The target is Homologous-pairing protein 2 winged helix domain-containing protein.

Target sequence: MADSQANSVPRQPGEPPPEQVYAEMNPCEPYSVSNIVDTFEDTSRWTVQRRLNTLVEDGKISKKKHGENRVSYWIPK

Starting antibody Fv, numbered sequentially along its heavy (H:) and light (L:) chains: VH: QVQLLESGAVLARPGTSVKISCKASGFTFTNFEMHWVKQRPGQGLEWIGGNIADNGETMYDPKFQGRVTITADTSTSTVFMELSSLRSEDTAVYYCARNTSGYLRYWGQGTLVTVSS VL: DIQMTQSPSSLSASVGDRVTITCKASQDIYNLLSWYQQKPEKAPKSLIYYADNLADGVPSRFSGSGSGTDYTLTISSLQPEDFATYYCLQGFGDPFTFGGGTKVEIK

All structures and effects described here come from computational prediction, and real binding may differ.

In the H:p.Asp54Gly + H:p.Asn55Asp + H:p.Ser101Ala + L:p.Asp94Asn variant, the binder's predicted hold on the target is about unchanged. In the starting design, L:Asp94 forms a salt bridge with target Arg50 but lies near the like charge of target Glu15. Asparagine would remove both attraction and repulsion, though no reliable pose confirms such a trade. The starting design remains the template.

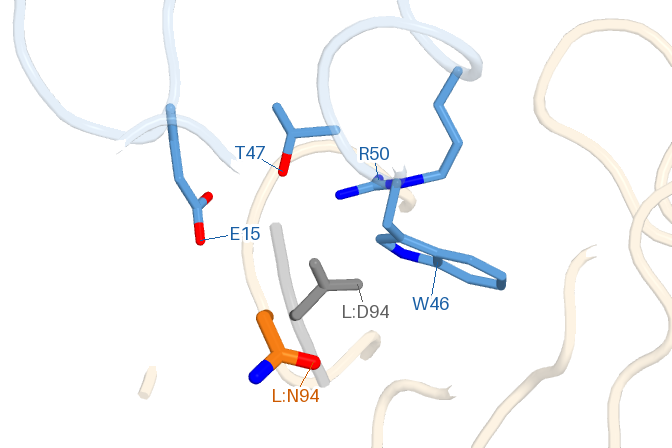
L:p.Asp94Asn beside target Glu15, Trp46 and Arg50, with the old side chain gray, the new one orange and target residues blue. In every panel, a dashed line is a polar contact in that particular model; the text counts only contacts that most of the models share.

The H:p.Asp54Glu + H:p.Asn55His variant is predicted to gain affinity. Both original CDR-H2 residues only graze the target. The longer H:Glu54 reaches a salt bridge with Lys63 on a target strand, H:His55 hydrogen-bonds to target Gln49, and nearby H:Glu57 settles against target Trp46. Either mutation could be responsible, and both enter the template.

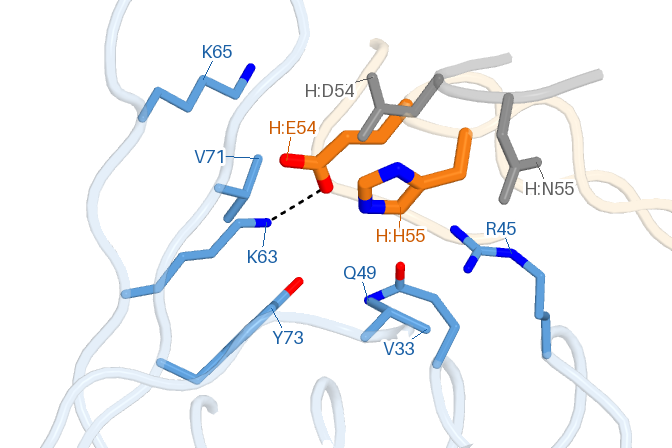
H:p.Asp54Glu + H:p.Asn55His near target Gln49, Lys63 and Lys65.

One would expect the H:p.Glu54His + H:p.Met59Phe + H:p.Thr100Arg + H:p.Gly102Ile variant to bind far more weakly than the template. It gives up the acid paired with target Lys63 and enlarges residues facing target Trp46, Glu57 and Thr54. Lost charge pairing and crowding are plausible causes, but the pose is too uncertain to tell. The template is retained.

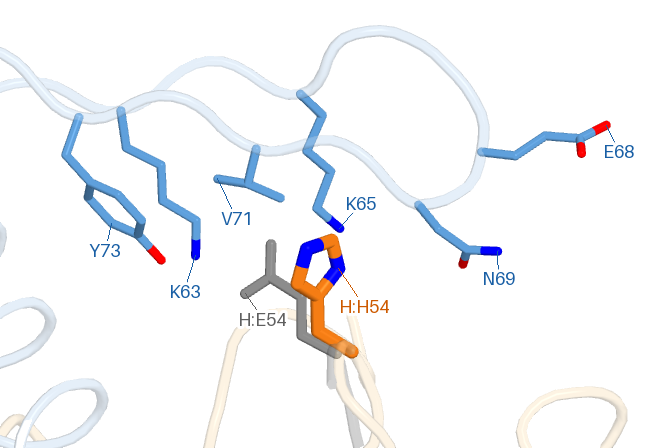
H:p.Glu54His, laid onto the earlier pose, near target Lys63 and Lys65.

According to the prediction, L:p.Gly91Asp makes the binder better at holding the target. The glycine in CDR-L3 bonds to target Arg50 through its backbone alone; aspartate keeps that bond and adds a salt bridge. H:Asn31 also gains contacts with target Asn53 and Glu57, while CDR-H3 loses packing on the latter. This single mutation suggests that the helical arginine rewards an acidic partner here, and it is carried forward.

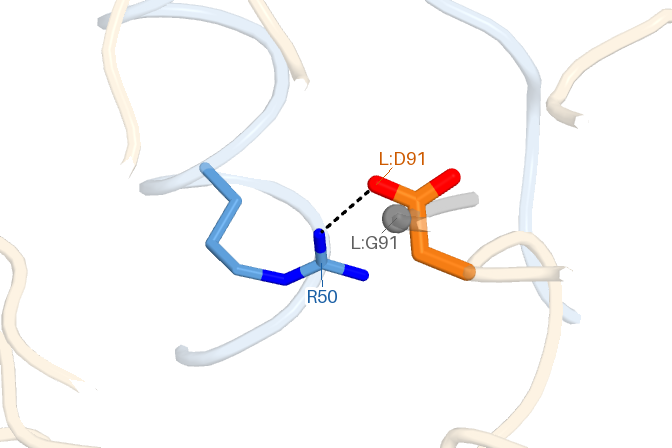
L:p.Gly91Asp beside target Arg50.

For H:p.Glu33Asn + H:p.Ala53Gly + H:p.His55Asp + L:p.Phe92Trp, the prediction is greatly weakened affinity. In the template, H:Glu33 rests on target Arg50, H:His55 hydrogen-bonds to target Gln49 and Tyr73, and L:Phe92 lies against target Glu15. With no dependable pose for their replacements, the loss cannot be traced, and the template stands.

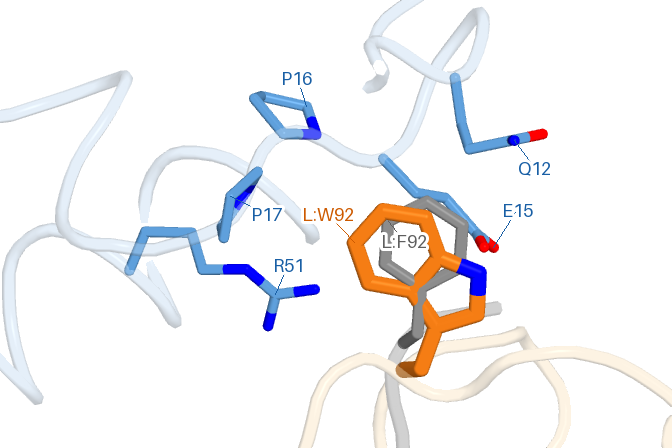
L:p.Phe92Trp near target Glu15, Pro17 and Arg51.

Against the target, the L:p.Leu32Phe + L:p.Gly93Tyr + L:p.Asp94Asn + L:p.Phe96Glu variant is predicted to perform worse than the template. Its new contacts look attractive: L:Asn94 replaces a repulsion from target Glu15 with hydrogen bonds, and L:Glu96 forms a salt bridge with target Arg50. However, the aromatic packing on that arginine disappears, as do the bond from L:Asp94 to target Trp46 and the packing of L:Tyr30 on target Pro17. These losses may outweigh the gains, and the variant is dropped.

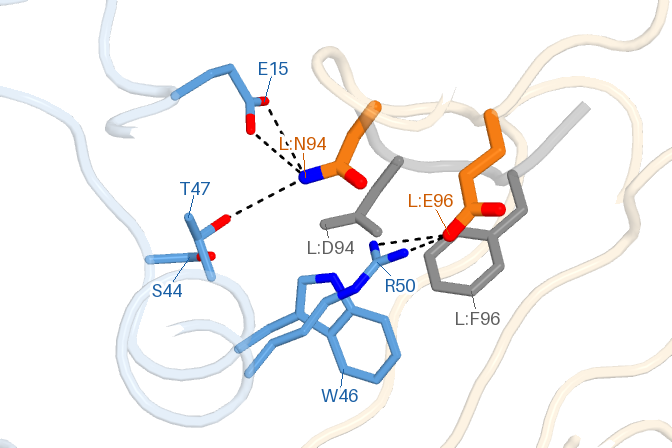
L:p.Asp94Asn + L:p.Phe96Glu near target Glu15, Trp46, Thr47 and Arg50.

In the H:p.Gly50Asp + L:p.Tyr30Arg + L:p.Phe92Leu + L:p.Asp94Phe variant, the modelled hold on the target is much weaker. The mutations remove two aromatic rings from the target's loop around Glu15 and Pro17, place a charge near target Trp46, and delete a hydrogen bond to that tryptophan. Any of these might matter, but no credible pose emerges. None is kept.

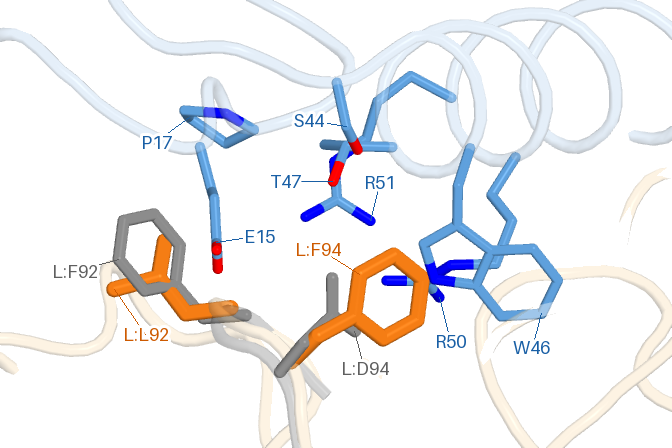
L:p.Asp94Phe + L:p.Phe92Leu, laid onto the earlier pose, near target Glu15, Pro17, Trp46 and Arg51.

The L:p.Leu32Asp + L:p.Asp91Met variant is expected to lose affinity. L:Asp32, in CDR-L1, forms salt bridges with target Arg50 and Arg51, but abandons the leucine's packing on target Pro17 and Pro18. L:Met91 retains only the backbone bond to target Arg50, and the pose shifts. Moving the acid at the cost of nonpolar contact appears a poor exchange, so the template is unchanged.

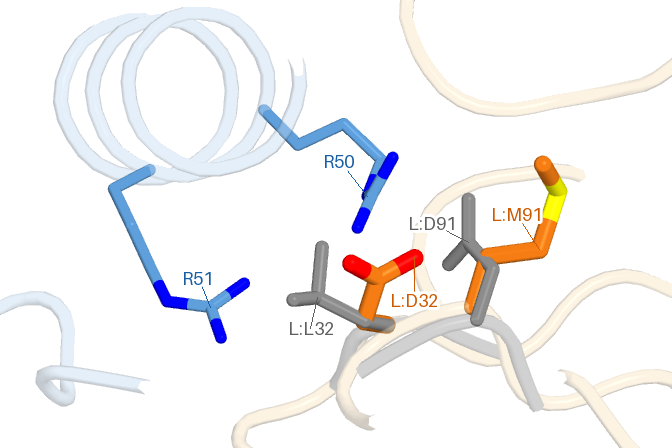
L:p.Leu32Asp + L:p.Asp91Met beside target Arg50 and Arg51, with the old binder laid onto the new pose.

One would expect the H:p.Asn31Ala + H:p.Gly102Thr + L:p.Leu32Phe + L:p.Asp91Phe variant to bind more weakly than the template. H:Ala31 loses the asparagine's contacts with target Asn53 and Glu57, and L:Phe32 exchanges target Pro17 for Thr54. L:Phe91 cannot pair with the charge of target Arg50, which fits a preference for an acid there, although the other mutations may contribute. The variant is set aside.

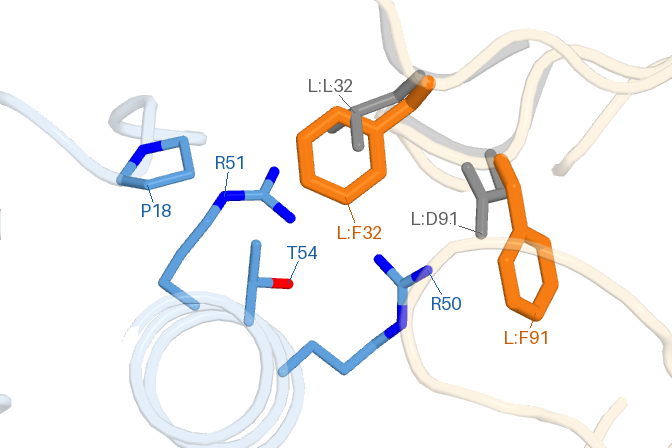
L:p.Leu32Phe + L:p.Asp91Phe near target Pro18, Arg50 and Thr54, with the old binder laid onto the new pose.

According to the prediction, H:p.Ile52Asp + H:p.Thr100Lys + L:p.Tyr30Leu + L:p.Leu32Tyr makes the binder worse at holding the target. H:Ile52 packs against target Trp46, Gln49 and Arg50; aspartate bonds to the glutamine but loses the arginine, and holding a charge against tryptophan is probably costly. L:Leu30 forfeits a hydrogen bond to target Gln12, L:Tyr32 gains one to target Thr54, and H:Lys100 finds no stable partner. The template stays.

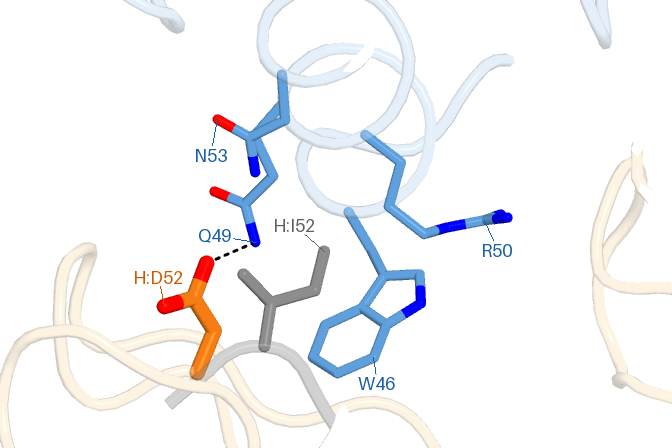
H:p.Ile52Asp among target Trp46, Gln49, Arg50 and Asn53.

For H:p.Asn51Gln + H:p.Glu54Tyr + H:p.Met59Phe + H:p.Thr100His, computed affinity falls sharply. H:Tyr54 packs on target Lys65 and Glu68 in place of the salt bridge to Lys63. H:Phe59 still meets target Trp46, and the other two positions remain marginal. The lost charge pair is a reasonable suspect, but this and the earlier variant that replaced H:Glu54 both also alter H:Met59 and H:Thr100. The mutations are discarded.

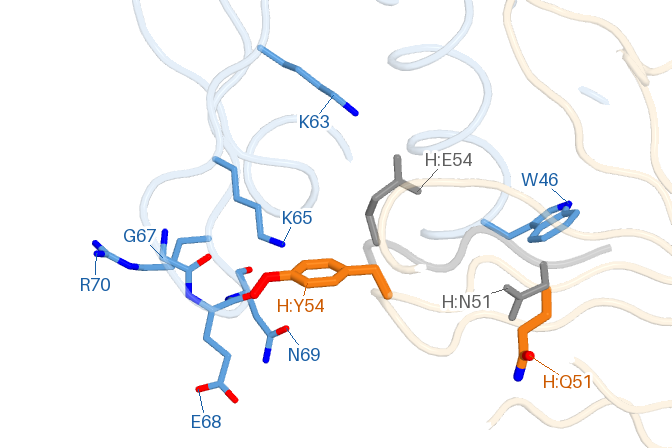
H:p.Glu54Tyr + H:p.Asn51Gln, with target Trp46, Lys63, Lys65 and Glu68.

Against the target, the H:p.Met59Leu variant is predicted to fare worse than the template. Both side chains pack on target Trp46, but with leucine present H:Ile52 loses contact with target Arg50. Flexible, unbranched methionine may fit the tryptophan better than a branched chain or a rigid ring, so hydrophobicity alone seems insufficient. Methionine is retained.

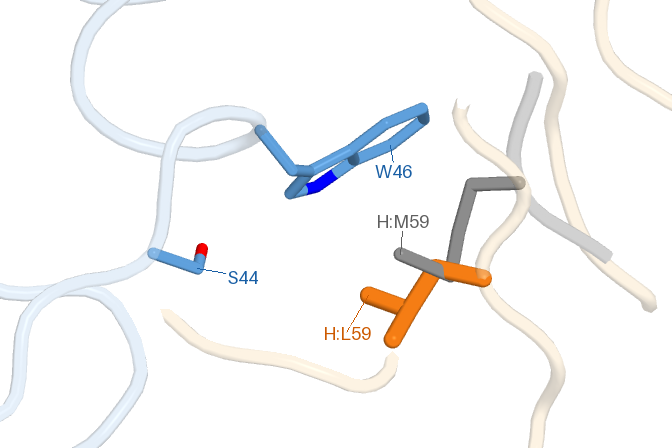
H:p.Met59Leu beside target Ser44 and Trp46.

In the H:p.Phe29Ile + H:p.Asn99Asp + H:p.Tyr103Arg + L:p.Phe92Tyr variant, the predicted hold on the target is stronger. In CDR-H3, H:Arg103 forms a salt bridge with target Glu57 where tyrosine had no steady contact. L:Tyr92, which adds a hydroxyl to the ring, hydrogen-bonds to the backbone of target Gly14 and Glu15 and packs on target Pro17 and Arg51. These two are the likeliest contributors, since H:Ile29 and H:Asp99 make no lasting contact. All four join the template.

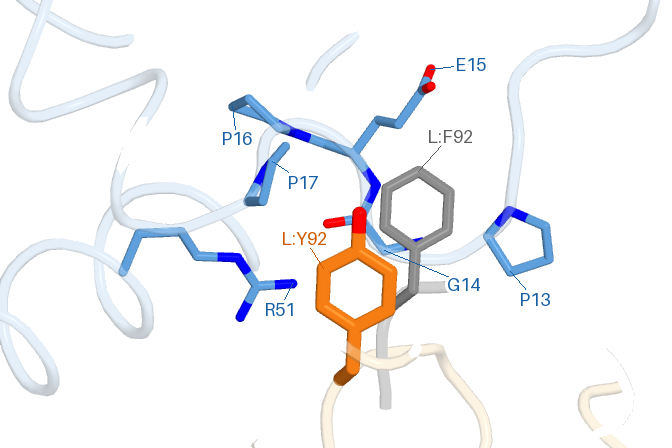
L:p.Phe92Tyr near target Gly14, Glu15, Pro17 and Arg51.

The H:p.Ile52Val + H:p.Ser101Asn + L:p.Leu32Tyr + L:p.Phe96Tyr variant is predicted to lose much of its affinity. The shorter H:Val52 no longer packs on target Trp46 and Gln49, and H:Asn101 loses the serine's bonds to the backbone of target Asn53 and Thr54. Both tyrosines make new hydrogen bonds, but the pose shifts and L:Asp94 releases target Trp46. The added bonds apparently cannot replace the original close fit, and the template is kept.

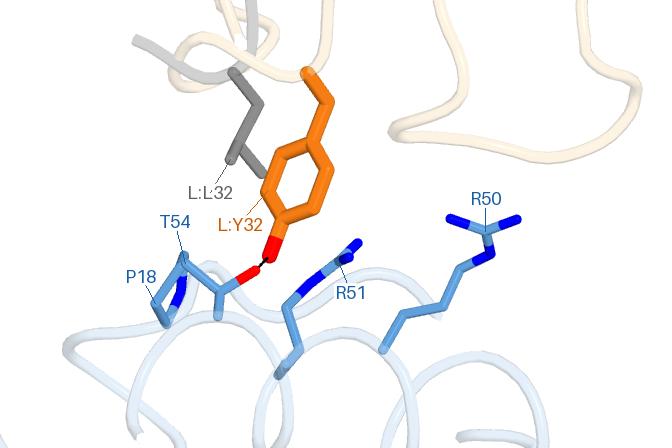
L:p.Leu32Tyr near target Pro18, Arg51 and Thr54.

One would expect the H:p.Glu33Pro + H:p.His55Asn + H:p.Glu57Leu + L:p.Tyr50Arg variant to bind more tightly than the template. In CDR-L2, L:Arg50 turns packing on target Asp58 into a salt bridge. H:Leu57 gives up a salt bridge to target Arg45 but still packs on it and on target Trp46, while the restored H:Asn55 hydrogen-bonds to target Gln49. H:Pro33 makes little contact, yet in the shifted pose H:Asp99 pairs with target Arg50 and H:Ser101 bonds to target Asp58. The benefit may lie partly in this rearrangement, and all four mutations are adopted.

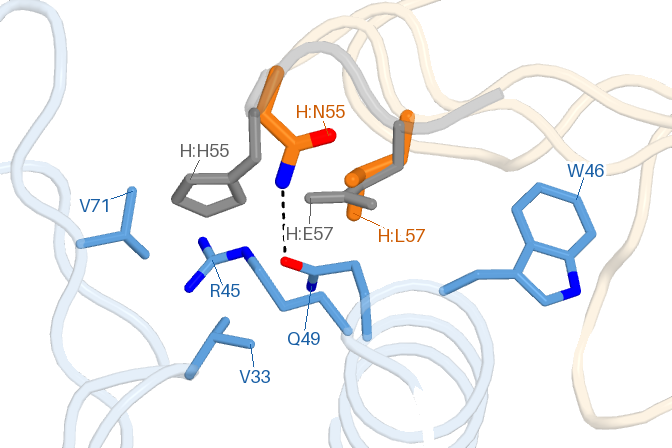
H:p.Glu57Leu + H:p.His55Asn near target Arg45, Trp46 and Gln49.

This last variant is the best overall, with a confidently modelled interface and predicted binding far better than that of the starting design.

Final sequence: VH: QVQLLESGAVLARPGTSVKISCKASGFTITNFPMHWVKQRPGQGLEWIGGNIAENGLTMYDPKFQGRVTITADTSTSTVFMELSSLRSEDTAVYYCARDTSGRLRYWGQGTLVTVSS VL: DIQMTQSPSSLSASVGDRVTITCKASQDIYNLLSWYQQKPEKAPKSLIYRADNLADGVPSRFSGSGSGTDYTLTISSLQPEDFATYYCLQDYGDPFTFGGGTKVEIK

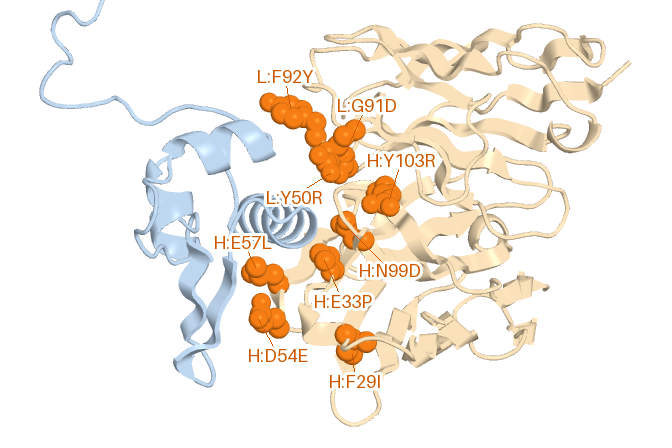
The final complex, with the target pale blue, the binder pale orange and side chains that differ from the start as orange spheres.

The predictions favor a binder that combines well-placed charges with close packing along the target helix running from Arg45 to Asp58. Target Arg50 is best met by the acids L:Asp91 and H:Asp99, with the ring of L:Phe96 alongside. Target Trp46 takes packing from H:His35, H:Ile52, H:Leu57 and H:Met59 and a hydrogen bond from L:Asp94. Around this centre, the favored partners are a long acid at H:54 for target Lys63 and Lys65, a hydrogen-bonding side chain at H:55 for target Gln49, and L:Arg50 with the small H:Ser101 for target Asp58. The target's stretch from Glu15 to Pro18 suits tyrosines at L:30 and L:92 and leucine at L:32.

The predictions discourage removing the acids at L:91 and H:54, shortening or charging H:Ile52, replacing H:Met59, and putting an acid or a ring at L:32. Only the preferences for L:Asp91 over glycine and H:Met59 over leucine rest on single mutations; the rest are inferred from combinations and contacts. More generally, a new salt bridge or hydrogen bond is no assurance of better predicted binding when it displaces existing packing.